# Nanobody variants against a Colwellia DUF3718 protein

A site made of loops and helices, mixing greasy side chains with polar groups, poses a chemical problem: a binder has to cover the nonpolar surface while replacing the hydrogen bonds that buried polar atoms once made with water. Here the site lay on a DUF3718 domain-containing protein from Colwellia, and the binder was a nanobody.

Target sequence: MMRYKAAGIASIILLLITQSYSPKVMAYNMAQNICEYVAADDKRRFRSLLKAQRIKIRSIFDEITCNGKNILFFAAASNANDVGEMIIKKLPRKVLGELVDELIIASPTLGTIAKERAG

Starting nanobody: EVQLVESGGGLVQPGGSLRLSCAASGFHFVIYFMYWVRQAPGKGLEWVATISTDSSSTYYVDSVKGRFTISRDNAKKSLYLQMNSLRAEDTAVYYCARAKSSQSESPTSLDGVKYRGQGTLVTVSS

Co-folded model of the target and the binder:
């Protein structure tokens, strides 16, 4: 992430002065980076970040949300088929079975993969 | 079962120092902003300090800036508050608290906090 899209909204009006001073910079948030890699379908960086932190997908699945969705439904909403398939392969089949019906609606591609793996 | 256990409180004279510790378990510590909040006797809860997931950003309420330092050790799942130049108005129960979610929401207010421990008492008195 490049820091700053420019200030927008949150920095209301005082930012209309030129602040050759920096635009508002968001604090580093590892969960946001995970979500960004999912949205970009960046399997390599997603896997590398989790490996560097010794985090398994199954163990973090219930703790991380991206725009209010778990990472699998966020992958579906983002058309992130590569990362989505990686997530599906790491979840227990029972968990996938509980998600398949809704997932097919969000992403037929990922829903089909999940259905086949759930059995 | 989120667990946060604070320690290091005690009685100290004005101008003294204390270091608070918090041991975290039951969640992936590394993905959450962490907070110190406090409650003075007879008062409501007050936000004190916040630290980002990799310690790259720290935030403090104005009354403690320059005196308190928040830090974390992700490998040990531990949060710390170094308190220097303590004043009588710093007397409170101090709580370690976790962000409401893994997304950064409100790093400088109580609105971002969901879980806290039982607290550790800091008394600053002559």
């Amino acid at each position: 992430m490049m820091r700053y899209k420019a200030a927008g909204i949150a920095s209301i009006i005082l930012l209309l002065i030129t602040q050759s001073y920096s635009p508002k910079v968001m604090a580093y948030n590892m969960a946001q980076n995970i979500c960004e890699y999912v949205a970009a379908d960046d399997k390599r960086r997603f896997r590398s970040l989790l490996k560097a932190q010794r985090i398994k997908i199954r163990s973090i699945f219930d703790e991380i949300t991206c725009n209010g969705k778990n990472i699998l439904f966020f992958a579906a909403a983002s058309n992130a088929n590569d990362v989505g398939e990686m997530i599906i392969k790491k979840l227990p089949r029972k968990v996938l079975g509980e998600l398949v019906d809704e997932l097919i609606i969000a992403s037929p591609t990922l829903g089909t993969i999940a259905k086949e793996r759930a059995g | 079962e989120v667990q946060l256990v604070e320690s290091g409180g005690g009685l100290v004279q004005p101008g003294g120092s204390l270091r608070l510790s918090c041991a975290a378990s039951g969640f992936h510590f590394v993905i959450y902003f962490m907070y110190w909040v406090r409650q003075a006797p007879g008062k409501g809860l007050e936000w004190v300090a916040t630290i980002s997931t990799d310690s790259s950003s720290t935030y403090y309420v104005d009354s403690v800036k320059g005196r308190f330092t928040i830090s974390r050790d992700n490998a040990k799942k531990s949060l710390y508050l170094q308190m220097n130049s303590l004043r009588a108005e710093d007397t409170a129960v101090y709580y370690c608290a976790r962000a409401k979610s893994s997304q950064s929401e409100s790093p400088t207010s109580l609105d971002g906090v969901k879980y806290r421990g039982q607290g550790t008492l800091v008394t600053v008195s002559s």

Numbering is sequential along each chain, not by an antibody scheme. All structures and binding changes were computed predictions, not measurements.

At the start, the nanobody's first binding loop, CDR1, set His28 against target Ile55, Ser59, Ile60 and Glu63, Val30 against target Met30, Ile31 against target Ile60, and Phe33 against target Ala27 and Asn29. CDR2 met target Ala27, Tyr28 and Met30, while CDR3 reached target Asn29 and Thr65. Each round compared one replacement with the parent sequence, meaning the best design up to that point.

## 1. p.Ser104Arg

Checked in silico, p.Ser104Arg looked like a wash. In CDR3, Ser104 had only grazed target Asn29, and arginine found no lasting partner. Binder Ile31 gained contact with target Ile64, and binder Gln103 moved its hydrogen bond from the backbone of target Thr65 to that of Asn67, with no evident net benefit. The parent sequence stayed.

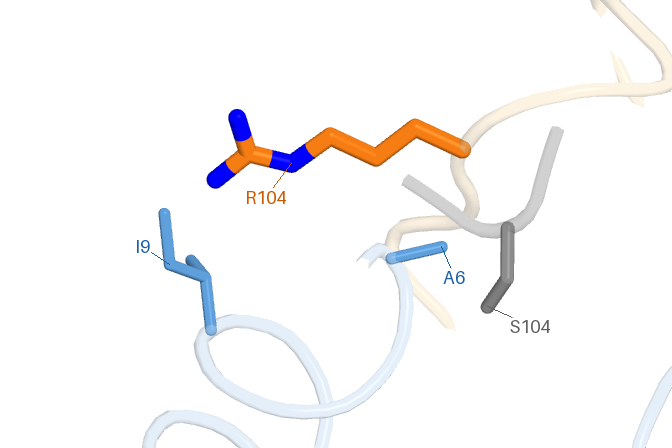
The p.Ser104Arg site with the old binder laid onto the new pose, showing the old side chain in gray, the new in orange, and target Ala6 and Ile9 in blue. The close-ups each come from a single predicted structure, whose polar contacts are dashed; the description keeps to bonds found in a majority of the models.

## 2. p.Ser102Thr

The replacement p.Ser102Thr likely favored complex formation, according to the prediction. This CDR3 residue kept its main-chain hydrogen bond to target Asn29, and now also rested against target Ala31 and bonded to the backbone of Thr65. Binder Gln103 switched its hydrogen bond from that backbone to the backbone of target Gly68. Threonine keeps serine's hydroxyl and adds a methyl group, which may have filled a small gap while orienting the hydroxyl. It was carried forward.

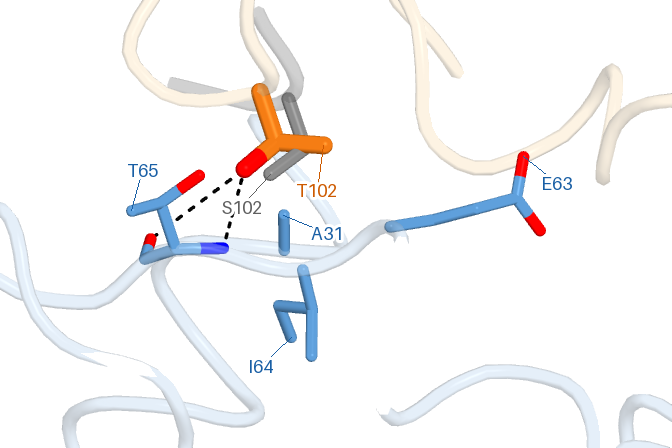
The p.Ser102Thr site with target Ala31, Glu63, Ile64 and Thr65.

## 3. p.Phe33Asn

Relative to the parent sequence, p.Phe33Asn was predicted to bind far worse. The CDR1 ring had covered target Ala27 and Asn29, and with asparagine the nanobody could not be placed reliably. A small polar amide probably could not substitute for that broad surface, and Phe33 stayed.

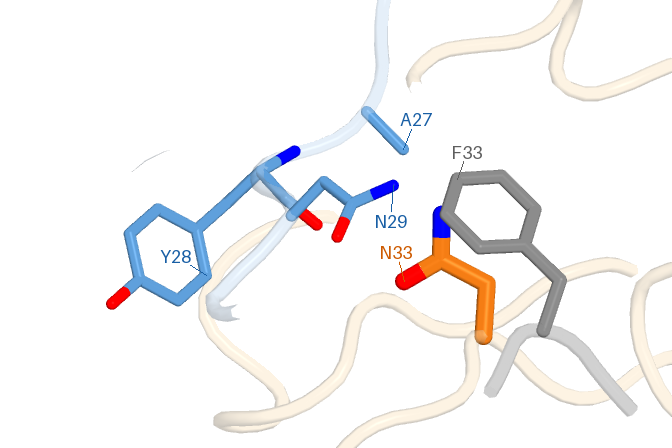
The p.Phe33Asn site with target Ala27, Tyr28 and Asn29.

## 4. p.Asp54Gly

The computed verdict on p.Asp54Gly: probably a much worse binder. Asp54 in CDR2 had leaned on target Tyr28, and the variant yielded no trustworthy complex. Glycine removed the side chain making that contact and may also have loosened the loop. It was dropped.

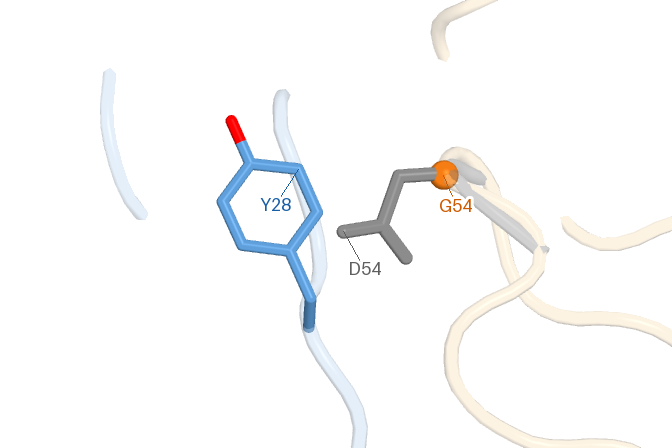
The p.Asp54Gly variant laid onto the earlier design's pose, with target Tyr28.

## 5. p.Ser55Gly

In silico, p.Ser55Gly looked like an upgrade. Neither residue at this CDR2 position touched the target steadily, so contacts did not explain the gain. Glycine can adopt backbone angles that strain other residues, and it may have eased the turn beside binder Asp54. It joined Thr102 in the parent sequence.

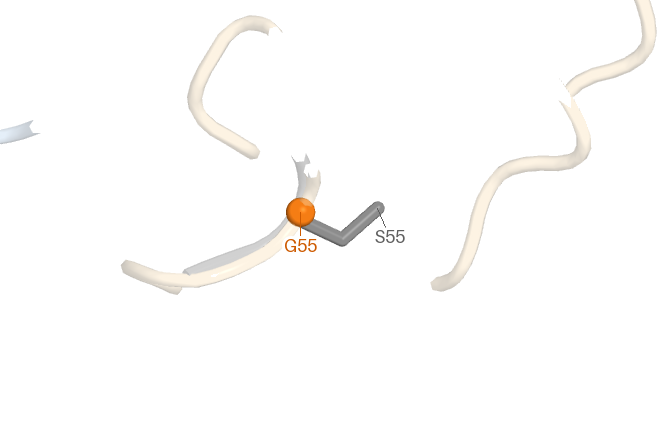
The p.Ser55Gly site, with no target residue near enough to draw.

## 6. p.Thr102Trp

Modelling suggested that p.Thr102Trp strongly disfavored complex formation. Threonine had fitted against target Ala31, with hydrogen bonds to Asn29 and the Thr65 backbone, whereas tryptophan left the binding geometry uncertain. Its indole lacks the hydroxyl and was probably too large for a space that accepted serine and threonine. Thr102 was retained.

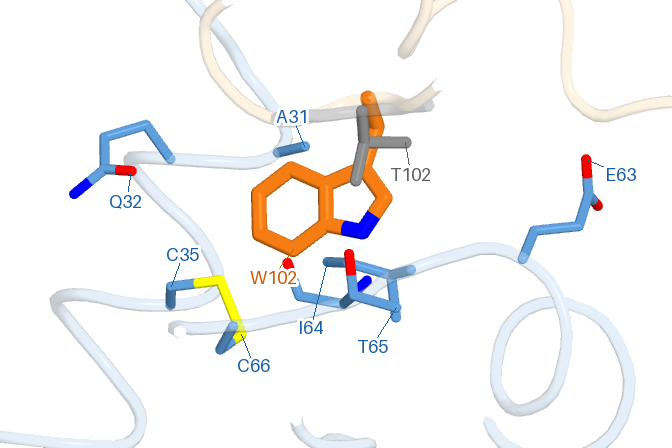
The p.Thr102Trp variant laid onto the earlier design's pose, with target Ala31, Gln32, Cys35, Glu63, Ile64, Thr65 and Cys66.

## 7. p.Tyr32Thr

Compared with the parent sequence, p.Tyr32Thr was expected to bind much more weakly. By this stage, Tyr32 in CDR1 lay against target Glu63 and hydrogen-bonded to it. No dependable arrangement emerged with threonine, whose hydroxyl presumably sat too near the main chain to reach the carboxylate. Tyrosine stayed.

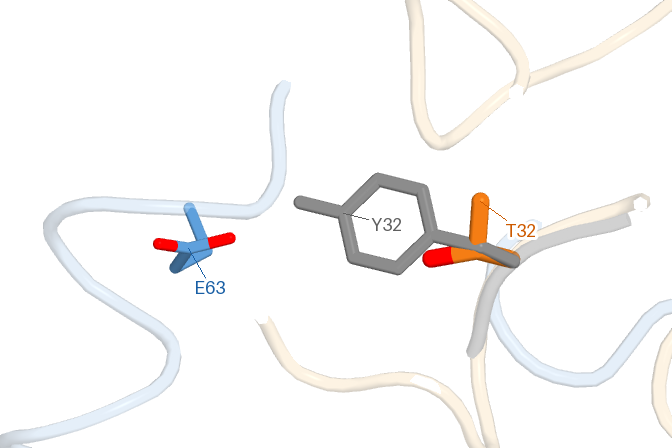
The p.Tyr32Thr site with target Glu63.

## 8. p.Thr53Arg

For p.Thr53Arg, the prediction read: probably a far worse binder. Thr53 in CDR2 had hydrogen-bonded to the backbone of target Tyr28 and Met30, and the variant had no convincing placement. Such a close approach to the target's main chain likely left little room for long, charged arginine. The replacement was discarded.

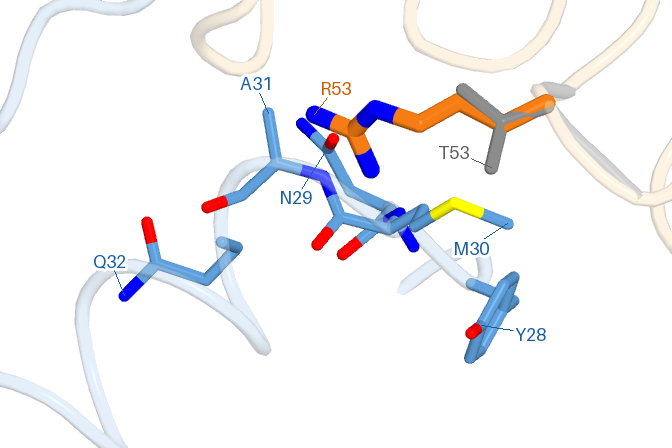
The p.Thr53Arg variant laid onto the earlier design's pose, with target Tyr28, Asn29, Met30, Ala31 and Gln32.

## 9. p.Phe33Thr

Tested computationally, p.Phe33Thr looked like a major downgrade. Threonine kept none of the ring's contact with target Ala27 and Asn29, and binder His28 lost touch with target Ile55. New contacts from binder Ile31 to target Ile64 and from binder Tyr59 to target Ala27 did not compensate. Together with the asparagine result, this suggested a need for a large nonpolar face, and Phe33 again stayed.

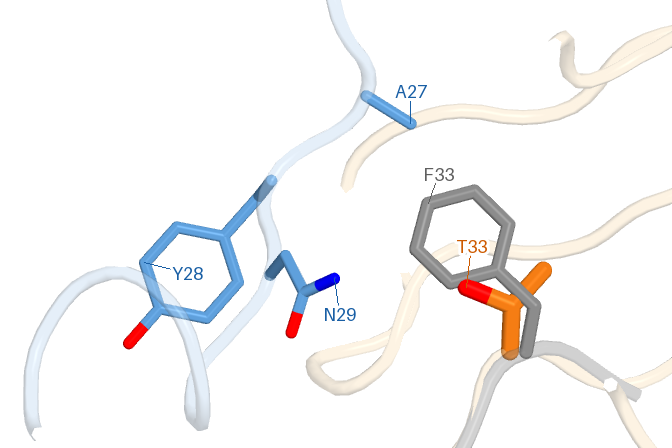
The p.Phe33Thr site with target Ala27, Tyr28 and Asn29.

## 10. p.His28Ile

In the model, p.His28Ile likely disfavored complex formation. Isoleucine preserved this CDR1 position's packing against target Ile55, Ser59, Ile60 and Glu63, and its main-chain bond to Glu63, but lost histidine's side-chain hydrogen bonds to Ser59 and Glu63. Binder Tyr32 also stopped resting on target Glu63, while binder Thr102 and Gln103 lost hydrogen bonds to target Thr65. Filling the space was apparently insufficient without polar atoms, so His28 remained.

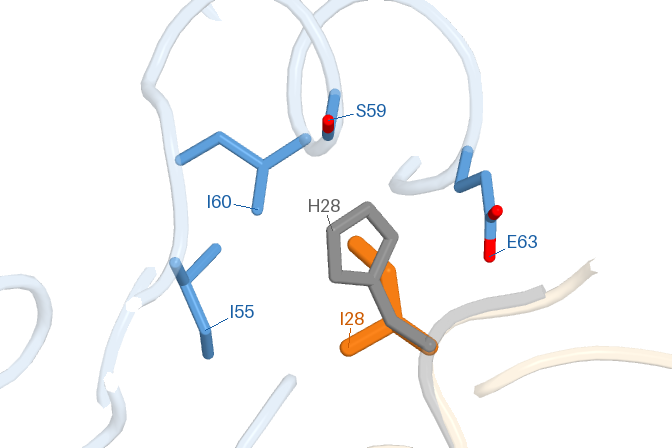
The p.His28Ile site with target Ile55, Ser59, Ile60 and Glu63.

## 11. p.Ser106Gly

Relative to the parent sequence, p.Ser106Gly was predicted to bind about the same. This CDR3 position made no persistent target contact with either residue, so there was probably little to lose or gain. Serine was kept.

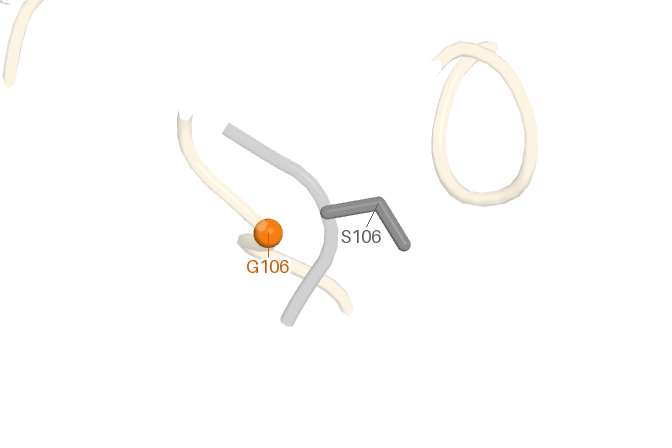
The p.Ser106Gly site, with no target residue close enough to show.

## 12. p.Phe27Lys

The modelled assessment of p.Phe27Lys: probably a much poorer binder. Phe27 in CDR1 had merely brushed target Glu63, yet lysine left the complex without a reliable structure. Direct contacts did not account for so large a loss, although the ring may have braced the loop carrying binder His28 and Tyr32. The parent sequence stood.

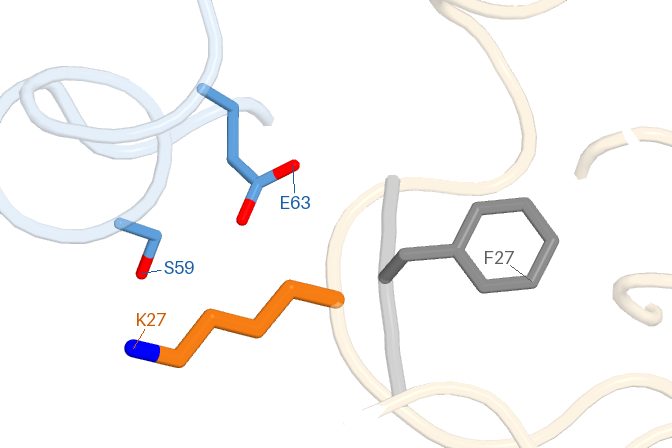
The p.Phe27Lys site with target Ser59 and Glu63.

## 13. p.Asp54Leu

Checked in silico, p.Asp54Leu looked like a steep downgrade. Aspartate had sat against target Tyr28, and leucine, like glycine, gave no credible docking. Because leucine has a similar branched shape, bulk alone seemed inadequate; aspartate's polarity or its influence on the CDR2 turn may have mattered. Asp54 was retained.

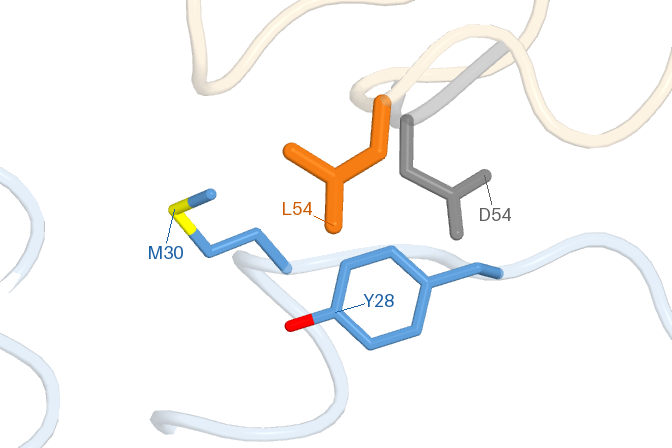
The p.Asp54Leu site with target Tyr28 and Met30.

## 14. p.Gln103Phe

The replacement p.Gln103Phe was predicted to disfavor complex formation heavily. Glutamine in CDR3 had lain along target Thr65 and Cys66, hydrogen-bonding to Thr65 and the backbone of Asn67 and Gly68. Phenylalanine met target Gln32 instead. Binder Tyr32 also lost its packing with target Glu63, and binder Thr102 its bond to the target's Thr65 backbone. This loop seemed to need polar partners that the ring could not supply, and Gln103 stayed.

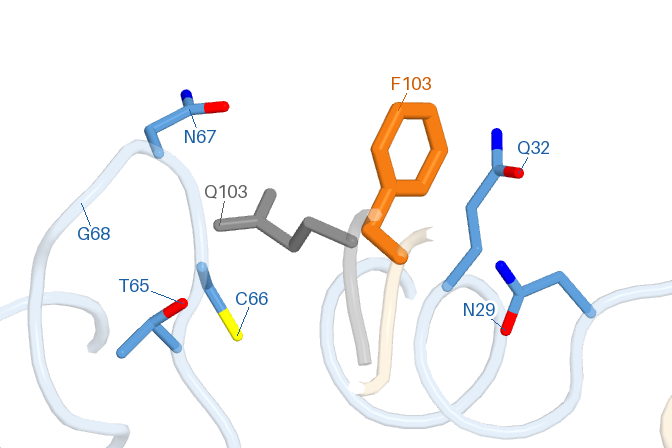
The p.Gln103Phe site with target Asn29, Gln32, Thr65, Cys66, Asn67 and Gly68.

## 15. p.Ser52Asn

Against the parent sequence, p.Ser52Asn was expected to bind better. Ser52 in CDR2 had only skimmed target Ala27 and Tyr28, whereas asparagine hydrogen-bonded to the Tyr28 backbone. Binder Phe33 and Ser57 lost contact with target Ala27, and binder Gln103 lost its hydrogen bond to target Thr65. The longer amide's new bond apparently outweighed those losses, and the replacement was kept.

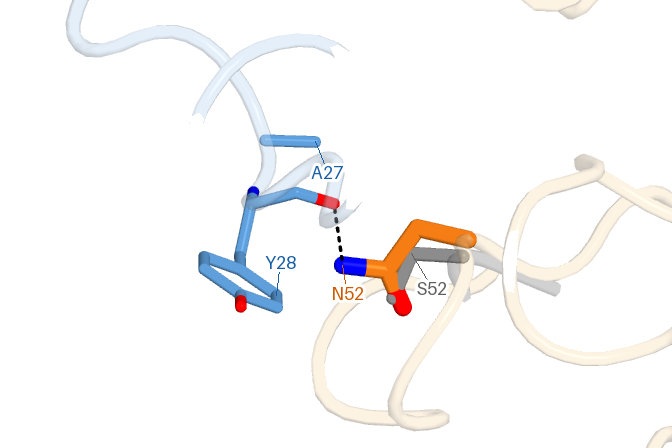
The p.Ser52Asn site with target Ala27 and Tyr28.

## The resulting design and the target's preferences

The best design combined p.Ser52Asn, p.Ser55Gly and p.Ser102Thr. It ranked far above the start, with a confidently predicted interface.

Final nanobody: EVQLVESGGGLVQPGGSLRLSCAASGFHFVIYFMYWVRQAPGKGLEWVATINTDGSSTYYVDSVKGRFTISRDNAKKSLYLQMNSLRAEDTAVYYCARAKSTQSESPTSLDGVKYRGQGTLVTVSS

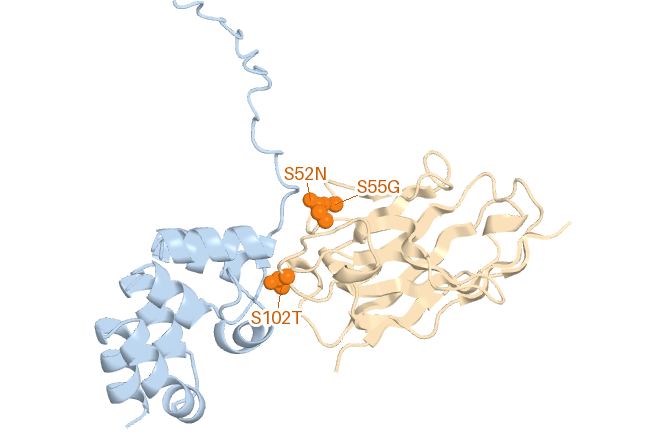
The final complex, with the target in pale blue, the binder in pale orange and the side chains that differ from the start as orange spheres.

In CDR1, the predictions favored a hydrogen-bonding His28 against target Ser59 and Glu63, a long, hydroxyl-bearing Tyr32 for target Glu63, and an aromatic Phe33 over target Asn29, with Phe27 as possible support. Binder Val30 and Ile31 supplied nonpolar contacts but were not varied.

In the other loops, they favored modestly sized polar side chains that reached the target's backbone: binder Asn52 and Thr53 along target Tyr28 to Met30, and binder Thr102 and Gln103 along target Thr65 to Gly68. They also preferred binder Asp54 beside target Tyr28, followed by glycine at binder position 55. They argued against trading the CDR1 rings for the nonaromatic residues tried, replacing Asp54 with glycine or leucine, and putting bulky residues at binder positions 53, 102 or 103.